Scientist: Which surface of the YdhG-like domain-containing protein from Bacteroidota does this minibinder cover? These are the sequences I'm starting from.
Target: MNNQVTEYIENAPIEQKEMMKIIRELIHQNVPNLIEEFKWNRPVFKTTKDFAYFQVNKNYLTLGFSMDIDKIIDPKNKLEGTGKTMRHIKLKHTTEIDRTELKTWFLAITNN
Starting binder: MSALEQMFEIVFEFFKELKPGVSEEEFLRRKQELKQKLQAILDEYERENGDEDDDEEEPEMFEILAMVENMDMGDAEEVRALFEEAREEVRRRQ

The two are predicted to dock like this:
Amino acid sequence: MNNQVTEYIENAPIEQKEMMKIIRELIHQNVPNLIEEFKWNRPVFKTTKDFAYFQVNKNYLTLGFSMDIDKIIDPKNKLEGTGKTMRHIKLKHTTEIDRTELKTWFLAITNN
Amino acid sequence: MSALEQMFEIVFEFFKELKPGVSEEEFLRRKQELKQKLQAILDEYERENGDEDDDEEEPEMFEILAMVENMDMGDAEEVRALFEEAREEVRRRQ
């Protein structure tokens, strides 16, 4: 656990804080050899390469995906973004977190 | 010049100065210098725009940062081509 990542999470507004705690644990449970870094003024998750990040916004949390995004199967079209290498979702409440879906996405982009 | 365009300028300066046959050590040193310049641009951007939820440039800026972060010497030319494509796409929208 990275102390700067923990500090970022604990200083966030309550909804974004709780969502980040849930997703952080989900990443740790499903991605072996996970490294947490604090860079670009935000939490970043990596293995050999950066694969995900958090961005706290005023009214939502951005969860970004930055590796192998073409491996994500997103039948409900939740992913946003037009670039070639990055997608993201915006989350307002913990009830919007689909743990099975996110587990599947993290496994796909980290080749597990 | 927007933060996004400033980031593209610095990225393309990095590629322009990168010589064929560069050592991995020199590549990593130059990449670290590039990251420091990108960090300065990001910090200024956030100082000016920190309260805005809907800045359309922010996702594209973070894609640049992630592409630089994940680039290594082995894929640098492929990554340069992706940056060229990304910059052209941004300019078409603006």

Colleague: A largely basic patch of strands and loops, with the target's K39, R42, K49, K84, H88 and K90. Aromatic W40, Y53 and Y60 sit among them, M86 adds a greasy spot, and D50 and E80 are acidic. The binder meets it with helices 2, 3 and 4 and the loop joining 2 to 3. Everything we say about structure or binding comes from computer prediction, not measurement.

Scientist: The starting design is the first parent. This round has E46A, F62W, E63M and E85P. On helix 2, E46 hydrogen-bonds the target's N41 and salt-bridges R42. On helix 3, F62 packs on R42, while E63 packs on G83 and M86 and hydrogen-bonds T85 and the backbone of K84, T85 and M86. On helix 4, E85 salt-bridges K84. Do these substitutions make the binder bind better?

Colleague: No, it is predicted to bind far worse, so the parent stays. The model can't settle on a placement, so there are no new contacts to read. Losing three acids from a basic surface probably contributes, but the four changes can't be separated.

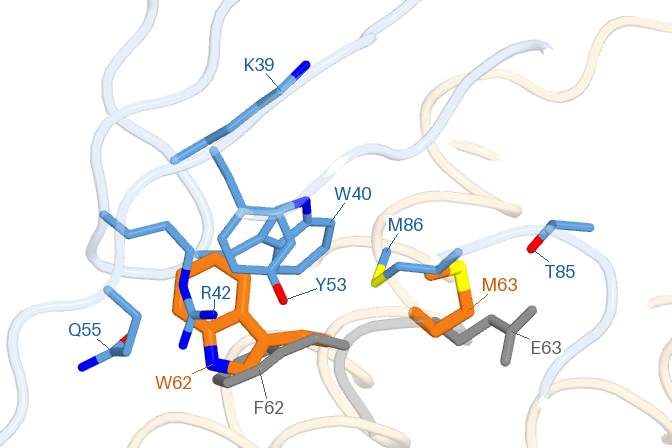
Close-up of E63M and F62W laid onto the earlier design's pose, with the old side chains gray, the new ones orange and the target's residues, including W40, R42, T85 and M86, blue. These views use one predicted model apiece and draw its polar contacts as dashes; the text goes by what most predictions agree on, which may be fewer bonds.

Scientist: Next, E46R, E58M, L65P and M67R. E46 is as before. On helix 3, E58 only grazes the target's R42, Q55 and N57, L65 packs on W40, and M67 packs on T85. Does this variant bind less well than the parent?

Colleague: Yes, less well, by prediction, and the parent is kept. R46 merely brushes W40, N41 and Q55, and M58 has no steady contact. P65 still packs on W40, and R67 even gains a hydrogen bond to T85. A likely factor is R46 bringing positive charge towards the target's R42.

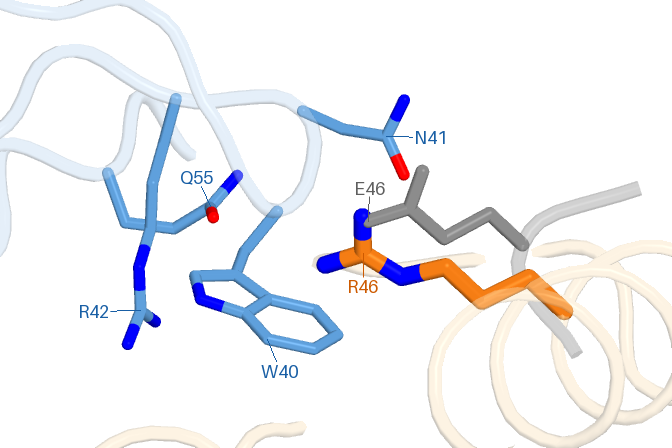
Close-up of E46R beside the target's W40, N41, R42 and Q55.

Scientist: Then L42S, D43N, E46S and N70E. On helix 2, L42 packs on the target's W40 and D43 hydrogen-bonds N41, next to E46 with its N41 and R42 contacts. On helix 3, N70 packs on K49 and D50 and hydrogen-bonds D50's backbone. Could this weaken the interaction?

Colleague: Yes, it likely weakens it a great deal, and the parent stands. No reliable placement emerges, so the new side chains can't be assigned contacts. One plausible cause is small, polar S42 replacing a greasy side chain against W40.

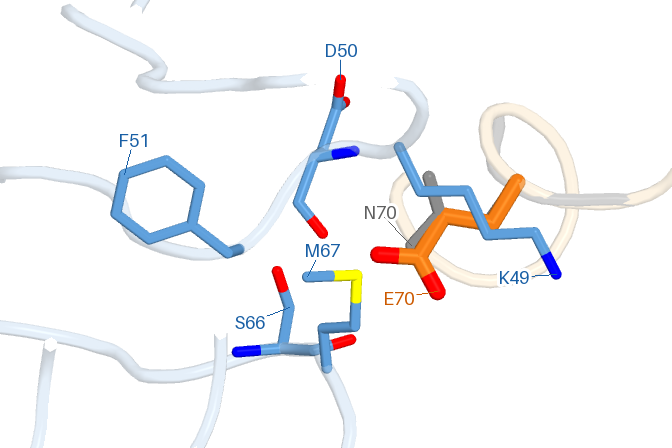
Close-up of N70E laid onto the earlier design's pose, near the target's K49, D50 and S66.

Scientist: This round is D43A, E69N, N70K and D75A. D43 and N70 have the contacts just described. E69, on helix 3, salt-bridges the target's K39 and hydrogen-bonds W40, despite sitting close to D50. D75, in a loop, salt-bridges K49. Is it worth synthesizing for tighter binding?

Colleague: No, it is expected to bind far worse, so nothing carries over. Again the predicted pose is too uncertain to interpret. The set removes the acids that pair with K39 and K49, which may well matter, but no single change can be blamed.

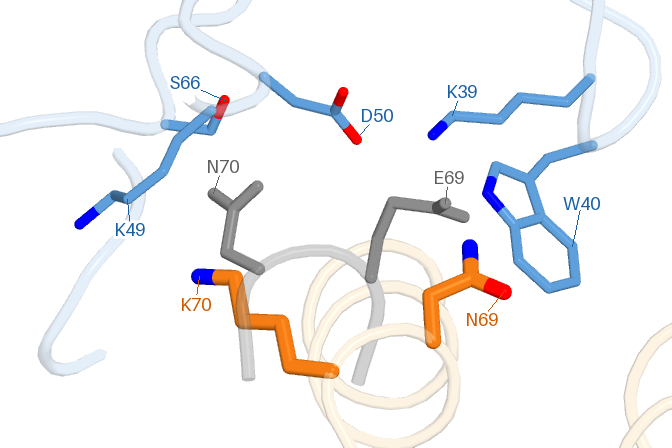
Close-up of E69N and N70K near the target's K39, W40, K49 and D50.

Scientist: Now K35F, Q39F, D43F and E69K. On helix 2, K35 and Q39 pack on the target's W40, and Q39 and D43 both hydrogen-bond N41. E69 still pairs with K39. Does adding all that aromatic surface improve binding?

Colleague: No, the prediction is much worse binding, and the parent remains. The model gives no trustworthy pose. K69 would set a lysine against the target's K39, a probable source of repulsion, though the three phenylalanines could be at fault too.

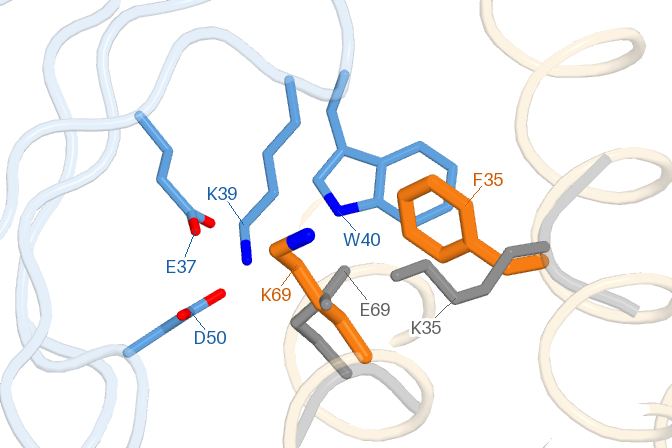
Close-up of E69K and K35F laid onto the earlier design's pose, near the target's K39, W40 and D50.

Scientist: Next are E52G, P59Y, A66M and E89D. E52, in the loop, and E89, on helix 4, have no steady contact. On helix 3, P59 packs on the target's H88, and the binder's A66 barely reaches the target's S66 and M86. Does this variant bind less well than the parent?

Colleague: No, it is predicted to bind better. It becomes the new parent, with all four substitutions carried forward. Y59 packs on T62, H88 and K90 and hydrogen-bonds T62. M66 packs on D50 and M86, G52's backbone hydrogen-bonds N57, and D89 salt-bridges K84. Larger side chains at 59 and 66 probably help by covering more surface, but the round doesn't isolate them.

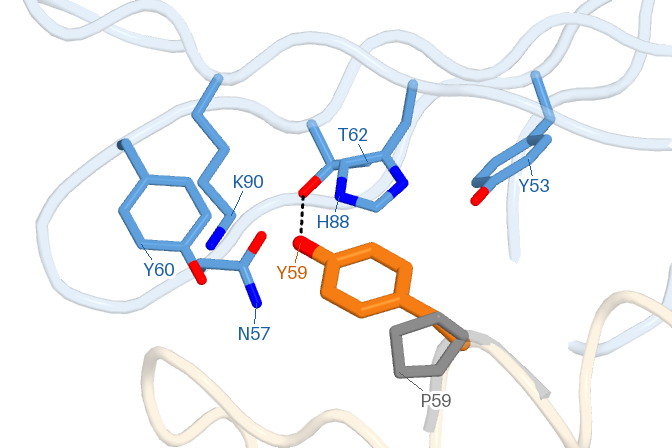
Close-up of P59Y near the target's Y60, T62, H88 and K90.

Scientist: On that parent, L38F, E46R, E63I and E69P. L38 packs on the target's W40, E46 holds N41 and R42, E63 holds T85, M86 and nearby backbone, and E69 pairs with K39. Could this weaken the interaction?

Colleague: Yes, it likely does, and severely, so the parent is unchanged. No confident arrangement comes out of the prediction. Three acids with polar or charged partners disappear together, which is a reasonable explanation but not a proven one.

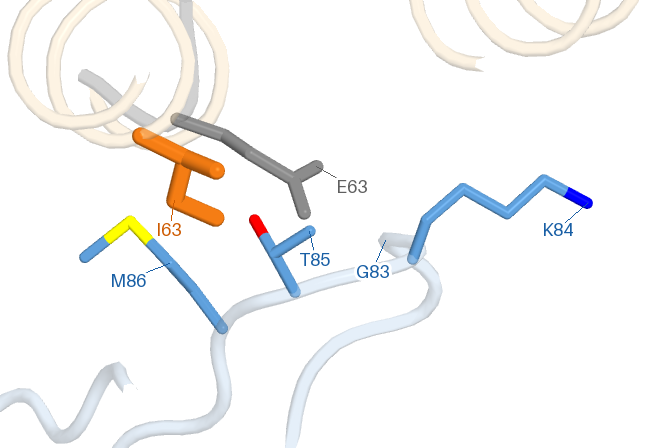
Close-up of E63I laid onto the earlier design's pose, near the target's G83, K84, T85 and M86.

Scientist: Now L42F, D51V, F62L and A86L. L42 packs on the target's W40. D51, in the loop, makes a backbone-to-backbone hydrogen bond with K58. F62 packs on W40, R42 and Y53, and A86, on helix 4, touches nothing steadily. Is this one worth synthesizing?

Colleague: Likely yes, since it is predicted to bind better. It replaces the parent, and all four substitutions are kept. F42 stays on W40, L62 keeps all three of F62's partners, V51 packs on Q55, and L86 packs on K84. K35 and L38 lose their packing on W40, so not every contact improves. Aromatic F42 against aromatic W40 is a plausible gain, though unproven on its own.

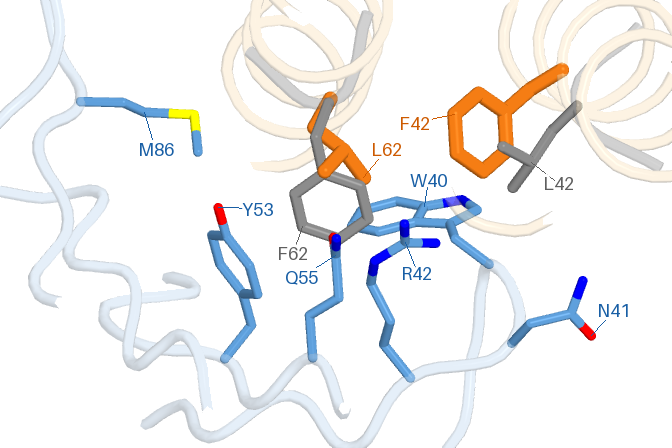
Close-up of F62L and L42F near the target's W40, R42, Y53 and Q55.

Scientist: Next, D43S, V51Y, E69F and N70Q. In this parent D43 has no steady contact, and V51 packs on the target's Q55. E69 salt-bridges K39, and N70 packs on K49 and D50 and hydrogen-bonds D50's backbone. Does binding go up?

Colleague: No, it is predicted to go down, and the parent stays. Q70 keeps every contact N70 had, and S43 still touches nothing. Y51 only skims V56 and K58, while F69 packs on W40 but gives up the salt bridge to K39. That lost charge pairing is a likely part of the drop.

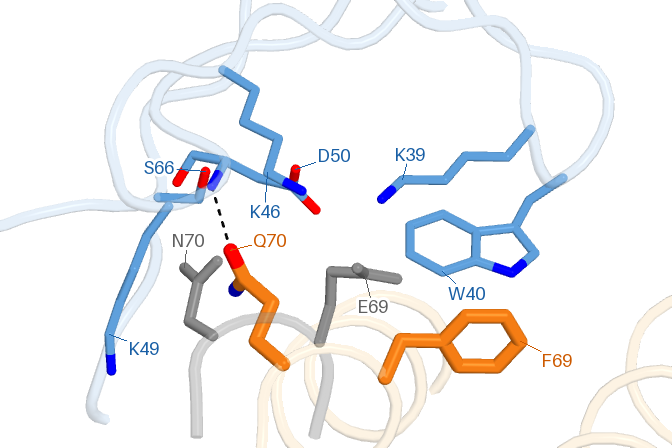
Close-up of N70Q and E69F near the target's K39, W40, K49 and D50.

Scientist: Then L18V, P20G, E58L and E88R. L18, P20 and E88 are out of steady contact. E58 now salt-bridges the target's R42 and hydrogen-bonds Q55. Does this variant bind less well than the parent?

Colleague: No, just about as well, according to the prediction, so the parent is retained. L58 only grazes R42 and Q55, and the other three still touch nothing. Y59 picks up T62 as well. E58's pairing may add little overall, or the gain at Y59 may offset its loss.

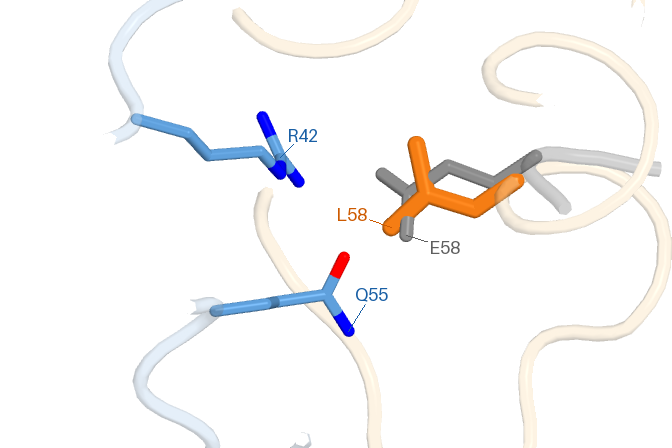
Close-up of E58L near the target's R42 and Q55.

Scientist: This round is D53N, E56A, E58R and E63P. D53, in the loop, packs on and hydrogen-bonds the target's Y60. E56 hydrogen-bonds T82, E58 pairs with R42, and E63 packs on G83 and M86 and hydrogen-bonds T85 and the K84 and T85 backbone. Could this weaken the interaction?

Colleague: Yes, probably by a wide margin, and the parent holds. N53 just grazes Q55 and N57, and A56 has no steady contact. R58 sits by R42 with the same charge, and P63 keeps only the packing on M86. The reversed charge at 58 is one likely cost among several.

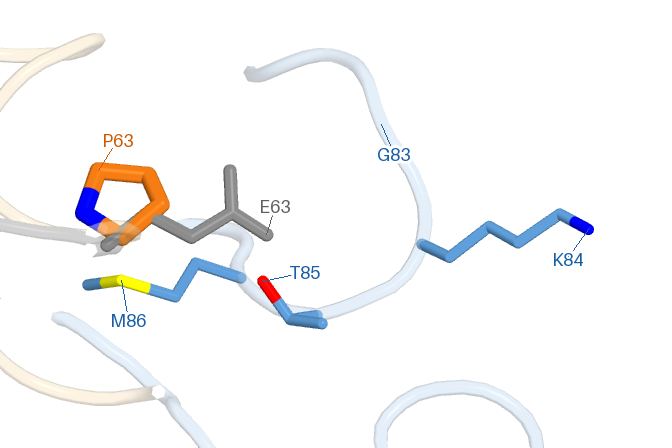
Close-up of E63P near the target's G83, K84, T85 and M86.

Scientist: Now E46K, E56N, L62E and N70Y. E46 pairs with the target's R42, E56 hydrogen-bonds T82, L62 packs on W40, R42 and Y53, and N70 sits on K49 and D50. Would you synthesize it for tighter binding?

Colleague: No, it is predicted to bind far worse, so the parent is untouched. The model loses any firm placement. Putting a charged E62 where a greasy side chain packs on W40 and Y53 is a plausible problem, but it came with three other changes.

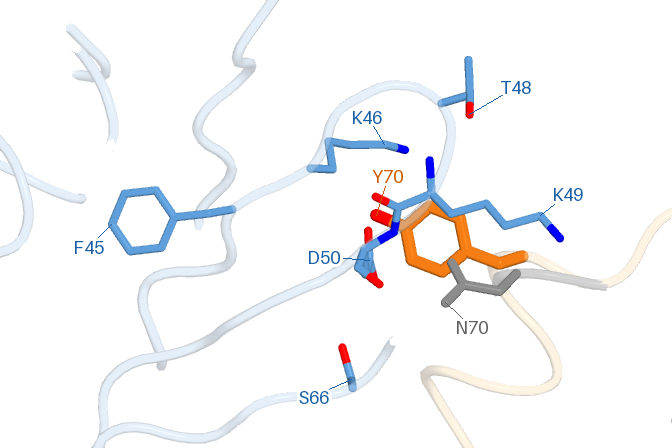
Close-up of N70Y laid onto the earlier design's pose, near the target's K46, K49, D50 and S66.

Scientist: Next, I41V, D53V, E60G and L82I. I41 and E60 make no steady contact, D53 holds the target's Y60, and L82, on helix 4, barely meets T85. Does this help binding?

Colleague: No, binding is expected to stay about the same, and the parent is kept. V53 loses Y60 entirely, but neighboring D54 gains a hydrogen bond to it, which may compensate. I82 packs on K84.

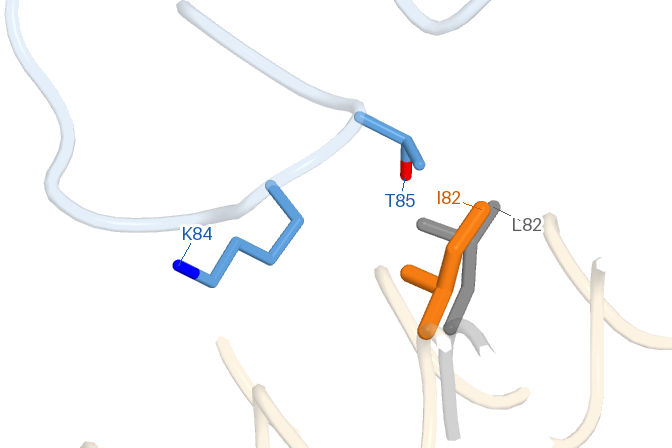
Close-up of L82I near the target's K84 and T85.

Scientist: Then Q39F, E63S, L65V and N70E. Q39 now only brushes the target's W40, and L65 packs on it. E63 and N70 have the contacts we've covered. Does the variant bind less well than the parent?

Colleague: Yes, far less well, by prediction, so the parent remains. F39 packs on W40 and N41, and V65 stays on W40. S63 keeps only M86, and E70 loses its hydrogen bond to D50's backbone. An acid beside acidic D50 is likely unfavorable, though S63 may cost as much.

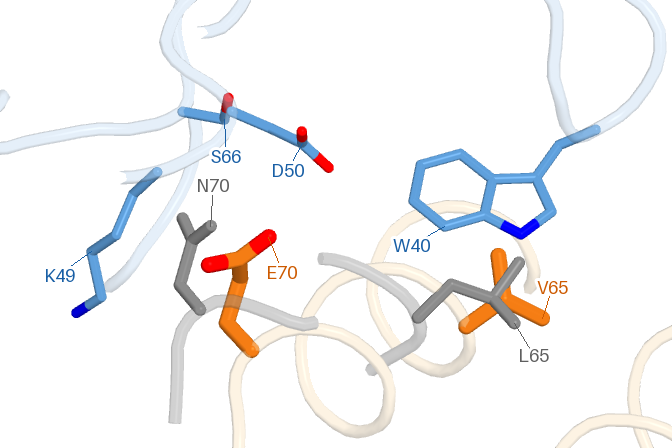
Close-up of N70E and L65V near the target's W40, K49 and D50.

Scientist: This round has Q36E, E58L, I64A and D72A. Only E58 has steady contacts, with the target's R42 and Q55. Could the set weaken the interaction?

Colleague: Unlikely; it should stay similar, and the parent is unchanged. L58 skims R42 and Q55, and the other three still touch nothing. Y59 again adds T62. Most of these positions lie outside the interface, which probably explains the small effect.

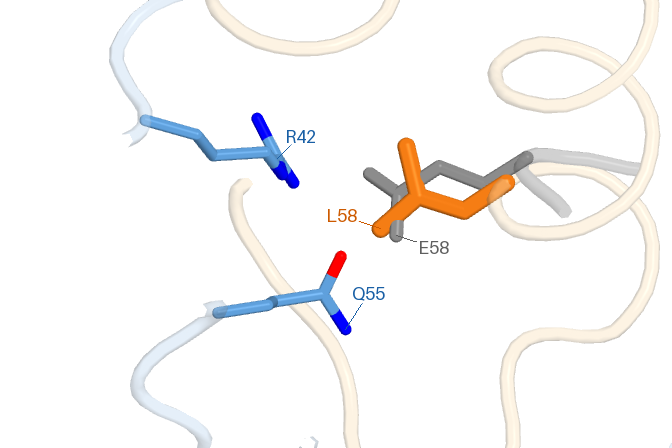
Close-up of E58L near the target's R42 and Q55.

Scientist: Now D43S, E63R, M66F and L86K. D43 is idle, and E63 has its usual partners. The binder's M66 packs on the target's W40, V44, Y53, S66 and M86, and L86 packs on K84. Is it worth synthesizing?

Colleague: Probably not, as predicted binding looks unchanged, so the parent stays. R63 hydrogen-bonds T85 and T82's backbone and still packs on M86. F66 keeps all of M66's partners and adds D50. K86 loses K84, perhaps through like charge, and S43 touches nothing.

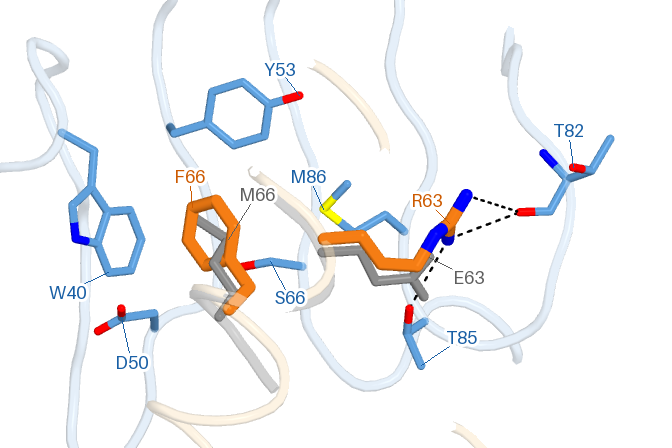
Close-up of M66F and E63R near the target's W40, Y53, T82, T85 and M86.

Scientist: Next, Y59W, L62V, E63D and E69M. Y59 packs on and hydrogen-bonds the target's H88, L62 covers W40, R42 and Y53, E63 has its hydrogen bonds, and E69 pairs with K39. Does binding improve?

Colleague: No, it is predicted to get much worse, and the parent is kept. W59 packs on H88 and K90 without the hydrogen bond, and V62 keeps only Y53. D63 retains T85 and M86, and M69 packs on K39 and W40 without a salt bridge. The shorter side chains at 62 and 63 probably reach less of the target.

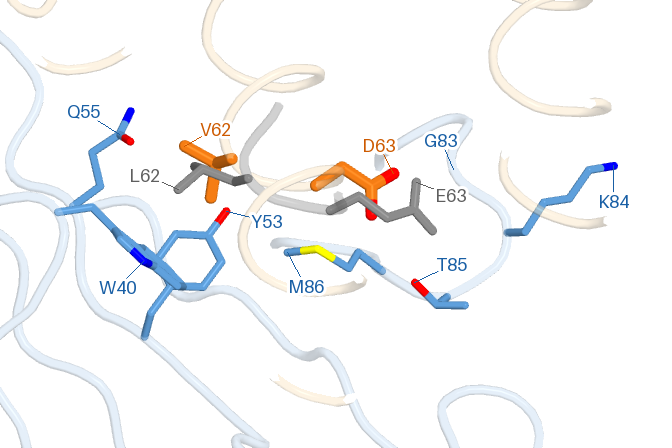
Close-up of E63D and L62V near the target's W40, Y53, T85 and M86.

Scientist: Then D53M, E58L, E63Y and M66L. D53 holds the target's Y60, E58 pairs with R42, and E63 and M66 keep the partners already described. Does this variant bind less well than the parent?

Colleague: Yes, the prediction is far weaker binding, so the parent stands. M53 and L58 only graze the target. Y63 packs on T85 and M86 but makes no hydrogen bonds, and L66 loses V44 and M86. E58L sat in two rounds that came out level, so suspicion falls on the others, perhaps on E63's lost polar contacts.

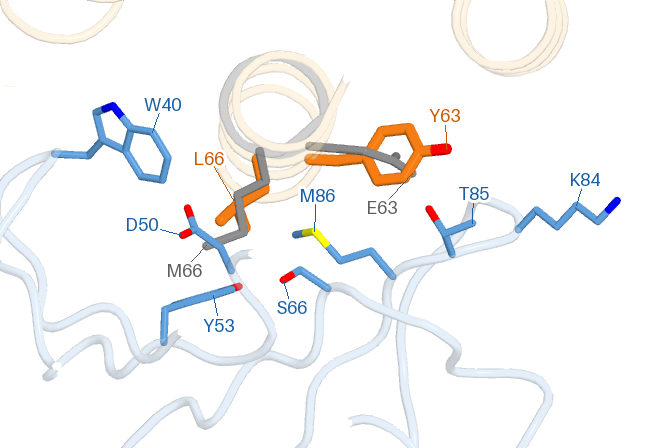
Close-up of M66L and E63Y near the target's W40, Y53, T85 and M86.

Scientist: And E58W, E63Q, L86Y and D89Y? E58 pairs with the target's R42, E63 has its hydrogen bonds, and on helix 4 L86 packs on K84 while D89 salt-bridges it. Could this weaken the interaction?

Colleague: Yes, it likely does, by a large amount, and the parent is retained. W58 packs on R42 and Q55, and Q63 keeps all of E63's contacts. Y86 barely meets G83, and Y89 packs on T82. The contacts don't fully explain the size of the drop, but removing three acids from a basic surface may contribute.

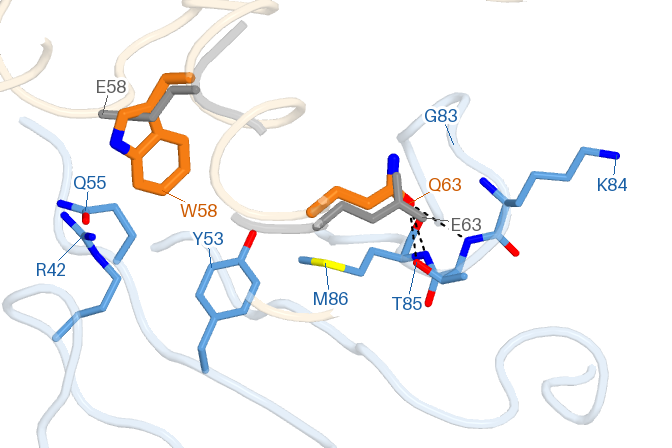
Close-up of E63Q and E58W near the target's R42, Q55, K84, T85 and M86.

Scientist: So which design comes out on top overall?

Colleague: The one that introduced L42F, D51V, F62L and A86L on top of E52G, P59Y, A66M and E89D. It is predicted to bind better than the starting design.
Final binder: MSALEQMFEIVFEFFKELKPGVSEEEFLRRKQELKQKLQAIFDEYERENGVGDDDEEEYEMLEILMMVENMDMGDAEEVRALFEELREDVRRRQ

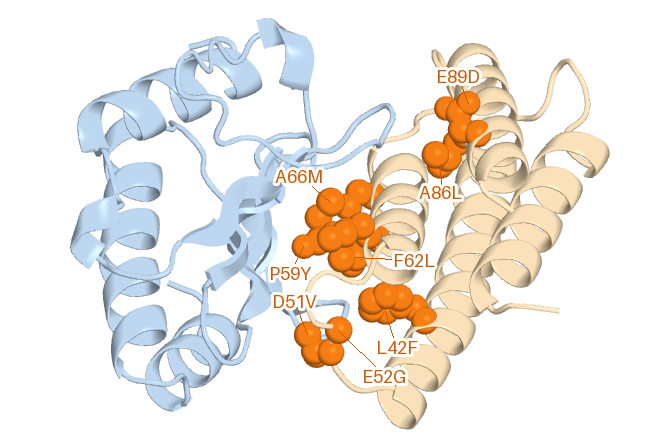
The whole final complex, with the target pale blue, the binder pale orange, and the side chains that differ from the start shown as orange spheres.

Scientist: What does this target want from a binder, then?

Colleague: The predictions favor acids facing its basic residues. E46 opposite N41 and R42, and E69 opposite K39, were replaced several ways, always in rounds that lost. N70 beside K49 and D50 shows the same pattern, although Q70 kept its contacts, so its own share is unclear.

At 63, the predictions favor a long side chain that can hydrogen-bond around T85. Only arginine came out level there, and glutamine lost in company despite keeping the contacts.

Around W40 and Y53 they favor greasy bulk: phenylalanine at 42, leucine at 62, and methionine or phenylalanine at 66. Tyrosine suits 59, near H88.

Some positions look forgiving: E58L came out level twice, and D53V once.

What to avoid is positive charge near K39 or R42, an acid at 70 near D50, and proline at 63, 65, 69 or 85, each of which appeared only in losing rounds. Every round changed four residues at once, so these are leanings, not isolated effects.